# Reshaping an antibody's contacts with a Terricaulis transcriptional regulator

The antibody Fv studied here covers a helix and its adjoining loop on the anaerobic benzoate catabolism transcriptional regulator from Terricaulis. This surface mixes small alanines and an exposed leucine with charged side chains, mostly arginines.

Target sequence: MAKDQKTDPRAASGADRHIGARIRALRLETGTSQEALAAAIGVSFQQVQKYEKGVNRVAASTLMEIARALGVGVEALYPRESKTGSREIWLDDPQAQDIGAVMGKLNAEGRRLLLQIARSLAADEKLRIKDRK

Starting design: VH: DVQLQESGPSLVKPSQTLSLTCSVTGDSVTNRVWSWIRKFPGNRLEYMGYVFKDGSTNYNPSLKSRISITRDTSKNQYYLDLNSVTTEDTATYYCANVFPSYWGQGTLVTVSA VL: DIVLTQSPATLSVTPGNSVSLSCRASQSIGDILHWYQQKSHESPRLLIKFASDLLSGIPSRFSGSGSGTDFTLSINSVETEDFGMYFCQQFFSDVVTFGGGTKLEIK

Residues are numbered sequentially along each chain, not by an antibody convention. At the start, the light chain lies along the target helix around Ala21, Arg22 and Arg24, while the heavy chain covers target Leu28 through Ser33. All structures and binding changes are computed predictions, not laboratory measurements.

## 1. Heavy-chain V33Q+Y50L+K53Y + light-chain I32V

This variant is predicted to be a worse binder than the starting design. Originally, heavy-chain Val33 and Lys53 rest against target Gly31, with Lys53 also hydrogen-bonding to the backbone of target Thr30. Heavy-chain Tyr50 meets target Leu28, and light-chain Ile32 covers target Ala21 and Arg22.

The variant cannot be placed reliably on the target, so its contacts are unknown and no single edit can be blamed. The starting design stays.

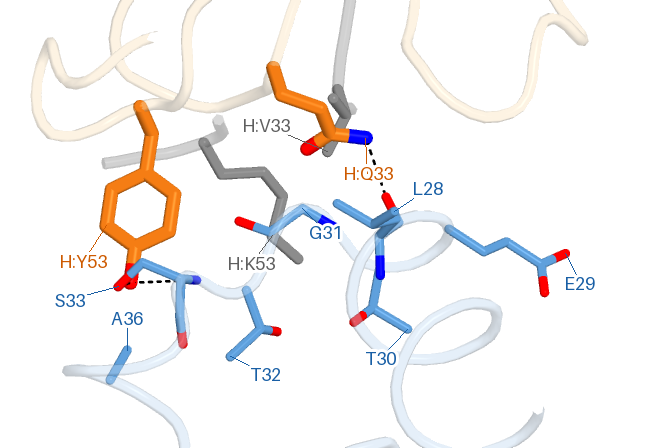
Heavy-chain V33Q+K53Y beside target Leu28 through Ser33, with old side chains in gray, new ones in orange and target residues in blue. Here and below, any dashes link polar atoms that lie close in one sampled model; the description keeps to bonds found in a majority of the models.

## 2. Heavy-chain V33L + light-chain D53Q

In this variant, the modelled bond with the target is weaker than in the starting design. Leucine adds bulk beside target Gly31, while glutamine removes the charge that lets light-chain Asp53 form salt bridges with target Arg22 and Arg80. Either could hurt, but the modelled complex is too uncertain to tell. Both edits are dropped.

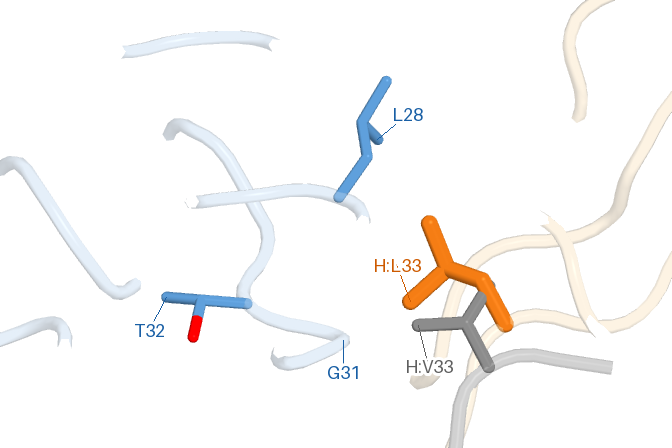
Heavy-chain V33L with target Leu28, Gly31 and Thr32.

## 3. Light-chain G30F

If the binder acquires G30F, the complex is expected to be more stable than with the starting design. Glycine only grazes target His18, whereas phenylalanine lies against both Arg17 and His18. Light-chain Asp31 also gains a hydrogen bond to target His18, although heavy-chain Val98 loses contact with target Leu28. The broad ring probably helps by covering more of the helix. G30F is carried forward.

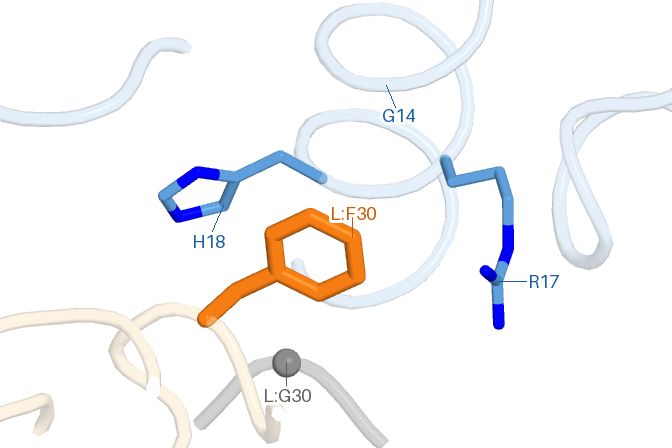
Light-chain G30F with target Gly14, Arg17 and His18.

## 4. Light-chain S52R

The S52R variant is predicted to bind about as well as the best design so far. Serine scarcely reaches target Arg80. Arginine makes fuller contact but brings two positive charges together, so repulsion may cancel the added packing. Serine stays.

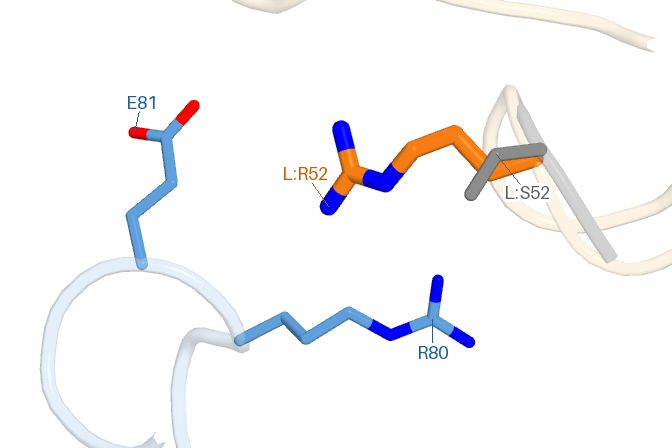
Light-chain S52R near target Arg80 and Glu81, with the old binder superimposed on the new pose.

## 5. Heavy-chain F52L+S56K

With F52L+S56K, predicted binding is stronger than in the best design so far. Heavy-chain Phe52 leans on target Leu28, whereas the smaller leucine sits against target Ser33. At position 56, serine has no consistent partner, and lysine just reaches target Glu35.

A better fit against the loop or attraction between opposite charges could contribute, but no salt bridge appears and the edits are not tested separately. Both are kept.

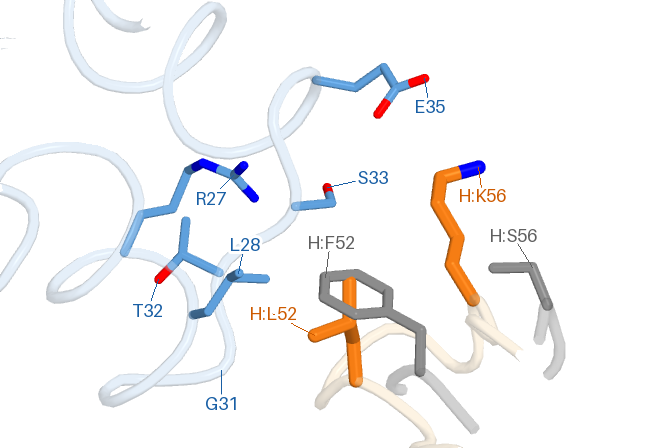
Heavy-chain F52L+S56K with target Leu28, Ser33 and Glu35.

## 6. Light-chain F92Y

With F92Y added to the best design so far, the complex is expected to be about as stable as before. Both rings cover target Ala21, and the backbone hydrogen bond to target Arg24 persists. The added hydroxyl finds no evident partner, and the edit is not kept.

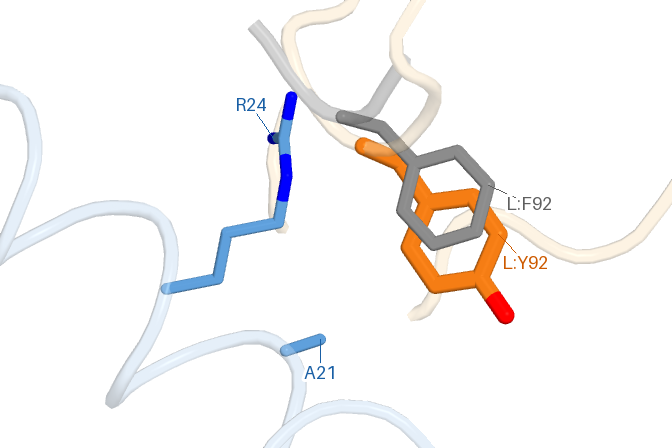
Light-chain F92Y with target Ala21 and Arg24.

## 7. Heavy-chain V33S+D54S + light-chain F92A+S93A

This variant is computed to be about as good a binder as the best design so far. Heavy-chain Ser33 keeps valine's contact with target Gly31 and adds a hydrogen bond to its backbone, while D54S loses the hydrogen bond to target Ser33.

In the light chain, F92A gives up packing against target Ala21, which light-chain Phe30 picks up. The backbone hydrogen bond to target Arg24 passes from position 92 to 93. Gains and losses appear to balance, and none of the edits is retained.

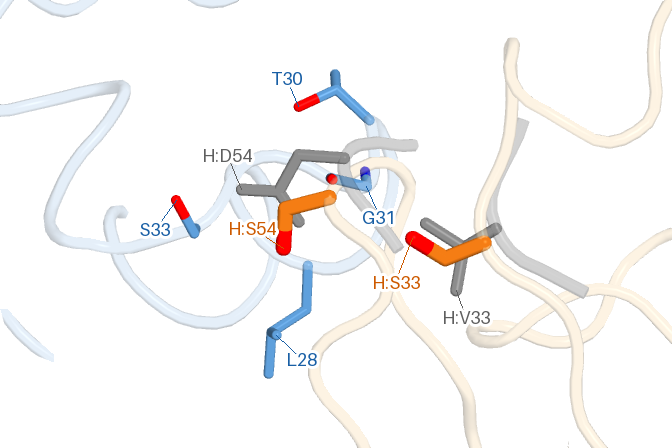
Heavy-chain V33S+D54S with target Leu28, Thr30, Gly31 and Ser33.

## 8. Light-chain F30V

In the F30V variant, the predicted hold on the target is weaker than in the best design so far. Valine still meets target His18 but loses phenylalanine's contact with Arg17. Together with the earlier glycine, this suggests that the position needs reach and breadth, beyond simply being nonpolar. Phenylalanine stays.

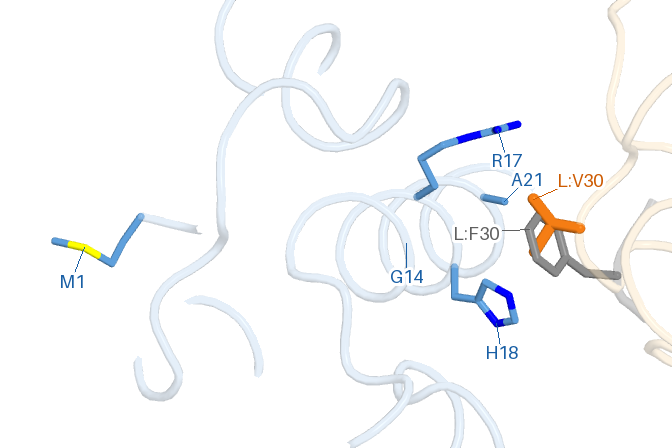
Light-chain F30V with target Gly14, Arg17, His18 and Ala21.

## 9. Light-chain F91L

Once the best design so far acquires F91L, the complex is predicted to be more stable. Leucine preserves the backbone hydrogen bond to target Arg24 and the contact with Leu28, and adds packing against Ala25. The binder shifts, and light-chain Ser52 gains a hydrogen bond to target Arg80. The smaller side chain may let the antibody settle more comfortably on the helix. F91L is carried forward.

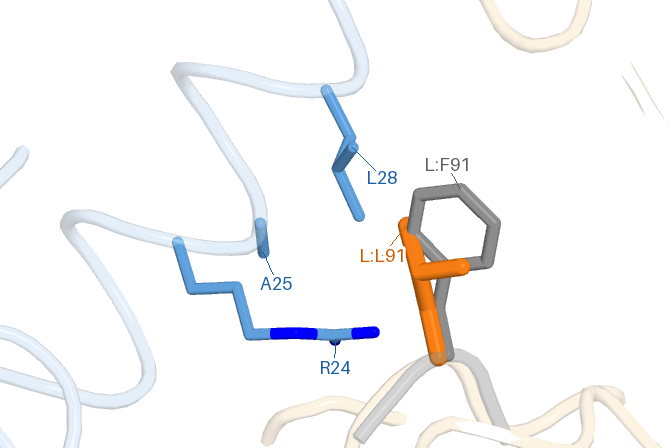
Light-chain F91L with target Arg24, Ala25 and Leu28.

## 10. Light-chain F92Y

Now tested beside light-chain Leu91, F92Y gives a predicted binder about as good as the best design so far. Tyrosine keeps the contact with target Ala21, but the backbone hydrogen bond to target Arg24 disappears, as does the bond from light-chain Ser52 to target Arg80. These losses do not explain the unchanged outcome. Phenylalanine remains.

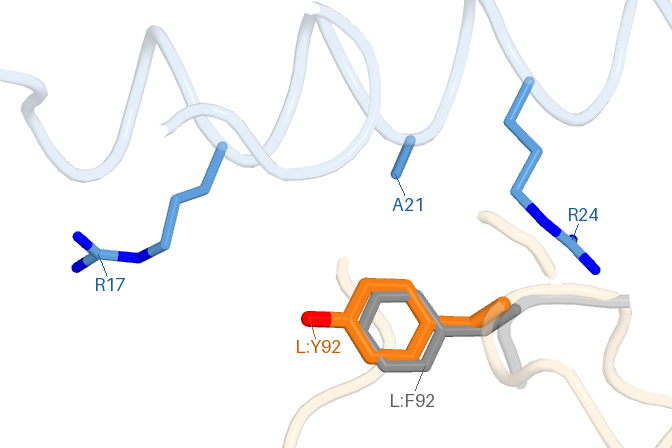
Light-chain F92Y with target Arg17, Ala21 and Arg24.

## 11. Heavy-chain V33F+L52I+F99L + light-chain S93K

In this variant, computed binding is weaker than in the best design so far. Heavy-chain Phe33 extends beyond target Gly31 to Leu28 and Thr32, but L52I loses the contacts with target Gly31 and Ser33. Heavy-chain position 99 still meets target Glu29, and light-chain position 93 still only brushes target Arg24.

The binder shifts. Among other exchanges, light-chain Asp53 gains a salt bridge with target Arg22, while heavy-chain Tyr50 leaves target Leu28 and heavy-chain Asp54 loses its hydrogen bond to target Ser33. The new ring may displace its neighbors, though no edit is isolated. All four are discarded.

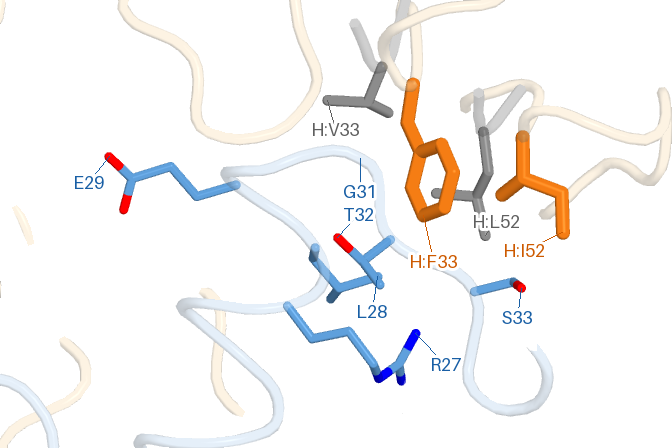
Heavy-chain V33F+L52I with target Leu28, Gly31, Thr32 and Ser33.

## 12. Heavy-chain N31S

Adding N31S to the best design so far is expected to leave the complex about as stable as before. Although the binder shifts, neither asparagine nor serine makes a lasting target contact from this position in CDR-H1. The edit is not kept.

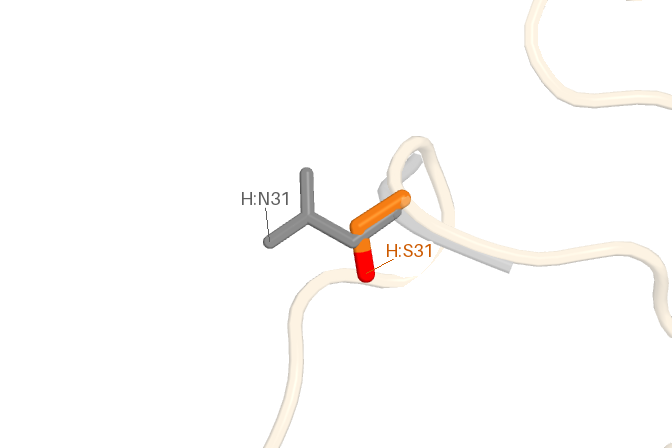
Heavy-chain N31S, with the old binder superimposed on the new pose and no target residue near enough to draw.

## 13. Heavy-chain V33G+G55L + light-chain S93D+V96F

This variant is predicted to be a better binder than the best design so far. Light-chain Phe96 reaches target Leu28, where valine had no regular contact. Light-chain Asp93 makes a backbone hydrogen bond to target Arg24, which serine only brushed. Heavy-chain V33G gives up most of the contact with target Gly31, and position 55 remains without a steady partner.

Heavy-chain Leu52 and Val98 also close onto target Leu28, and heavy-chain Lys56 meets target Ser33. Light-chain Ser52 loses its bond to target Arg80, and light-chain Leu91 leaves target Ala25. Fuller enclosure of Leu28 is a plausible explanation, but the credit belongs to the set. All four edits are carried forward.

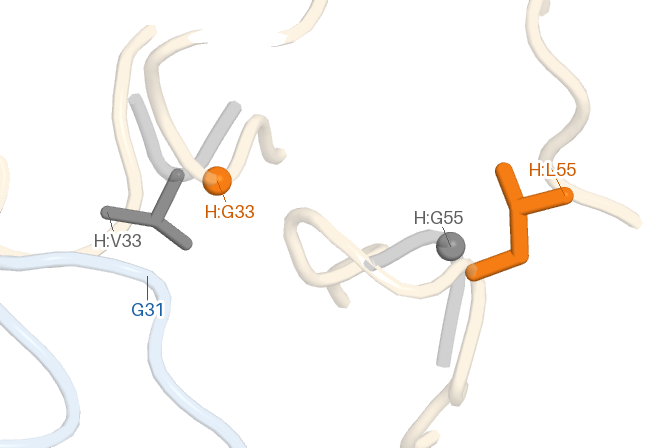
Heavy-chain V33G+G55L and target Gly31, with the old binder superimposed on the new pose.

## 14. Light-chain D93E

In the D93E variant, modelled binding is about as strong as in the best design so far. Glutamate loses the backbone hydrogen bond and only skims target Arg24. The retained negative charge may be enough, or that bond may matter little. Aspartate stays.

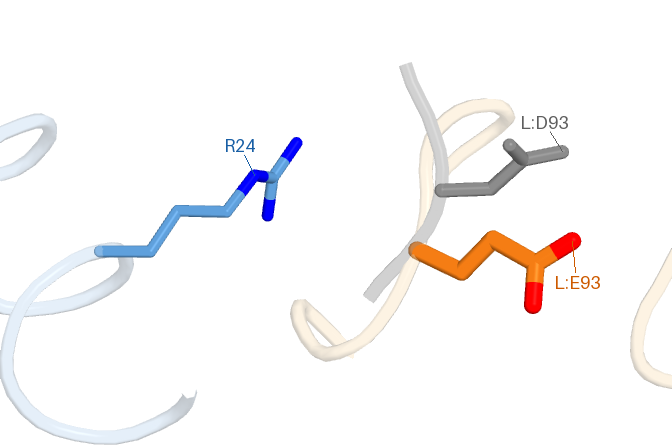
Light-chain D93E with target Arg24.

## The final design and what the target favors

The best design overall carries heavy-chain V33G+F52L+G55L+S56K and light-chain G30F+F91L+S93D+V96F. It is predicted to bind far better than the starting design, with a confidently modelled interface.

Final design: VH: DVQLQESGPSLVKPSQTLSLTCSVTGDSVTNRGWSWIRKFPGNRLEYMGYVLKDLKTNYNPSLKSRISITRDTSKNQYYLDLNSVTTEDTATYYCANVFPSYWGQGTLVTVSA VL: DIVLTQSPATLSVTPGNSVSLSCRASQSIFDILHWYQQKSHESPRLLIKFASDLLSGIPSRFSGSGSGTDFTLSINSVETEDFGMYFCQQLFDDVFTFGGGTKLEIK

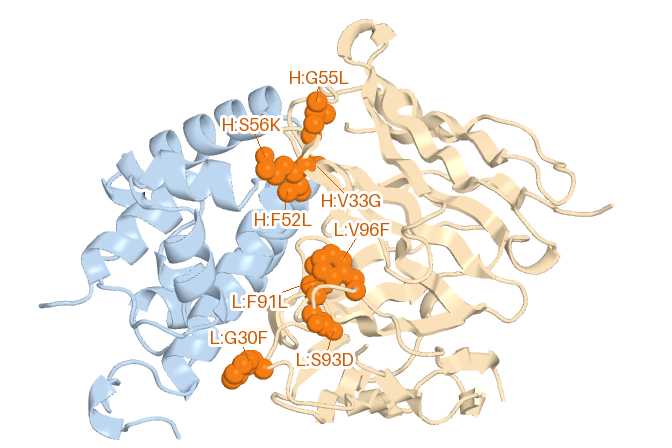
The whole final complex, with the target in pale blue, the binder in pale orange and side chains that differ from the start as orange spheres.

Along the helix, the predictions favor nonpolar side chains sized to their sites. The clearest evidence supports a broad ring at light-chain 30, against target Arg17 and His18, and leucine over phenylalanine at light-chain 91. Light-chain Ile32, Phe50 and Phe92 cover the face around target Ala21 and Ala25. Heavy-chain Tyr50, Leu52 and Val98 join light-chain Phe96 around target Leu28.

The favored design also meets the target's arginines with acids: light-chain Asp31, Asp53 and Asp94 pair with Arg22, Arg80 and Arg24, respectively. Light-chain positions 91 to 93 add backbone hydrogen bonds to target Arg24, while heavy-chain Lys53 and Asp54 hydrogen-bond to the target loop.

The predictions argue against shrinking light-chain Phe30. More tentatively, because these edits come only in combinations, they discourage side chains larger than valine at heavy-chain 33 and removing the charge at light-chain 53. Arginine at light-chain 52 and tyrosine at light-chain 92 bring no predicted gain.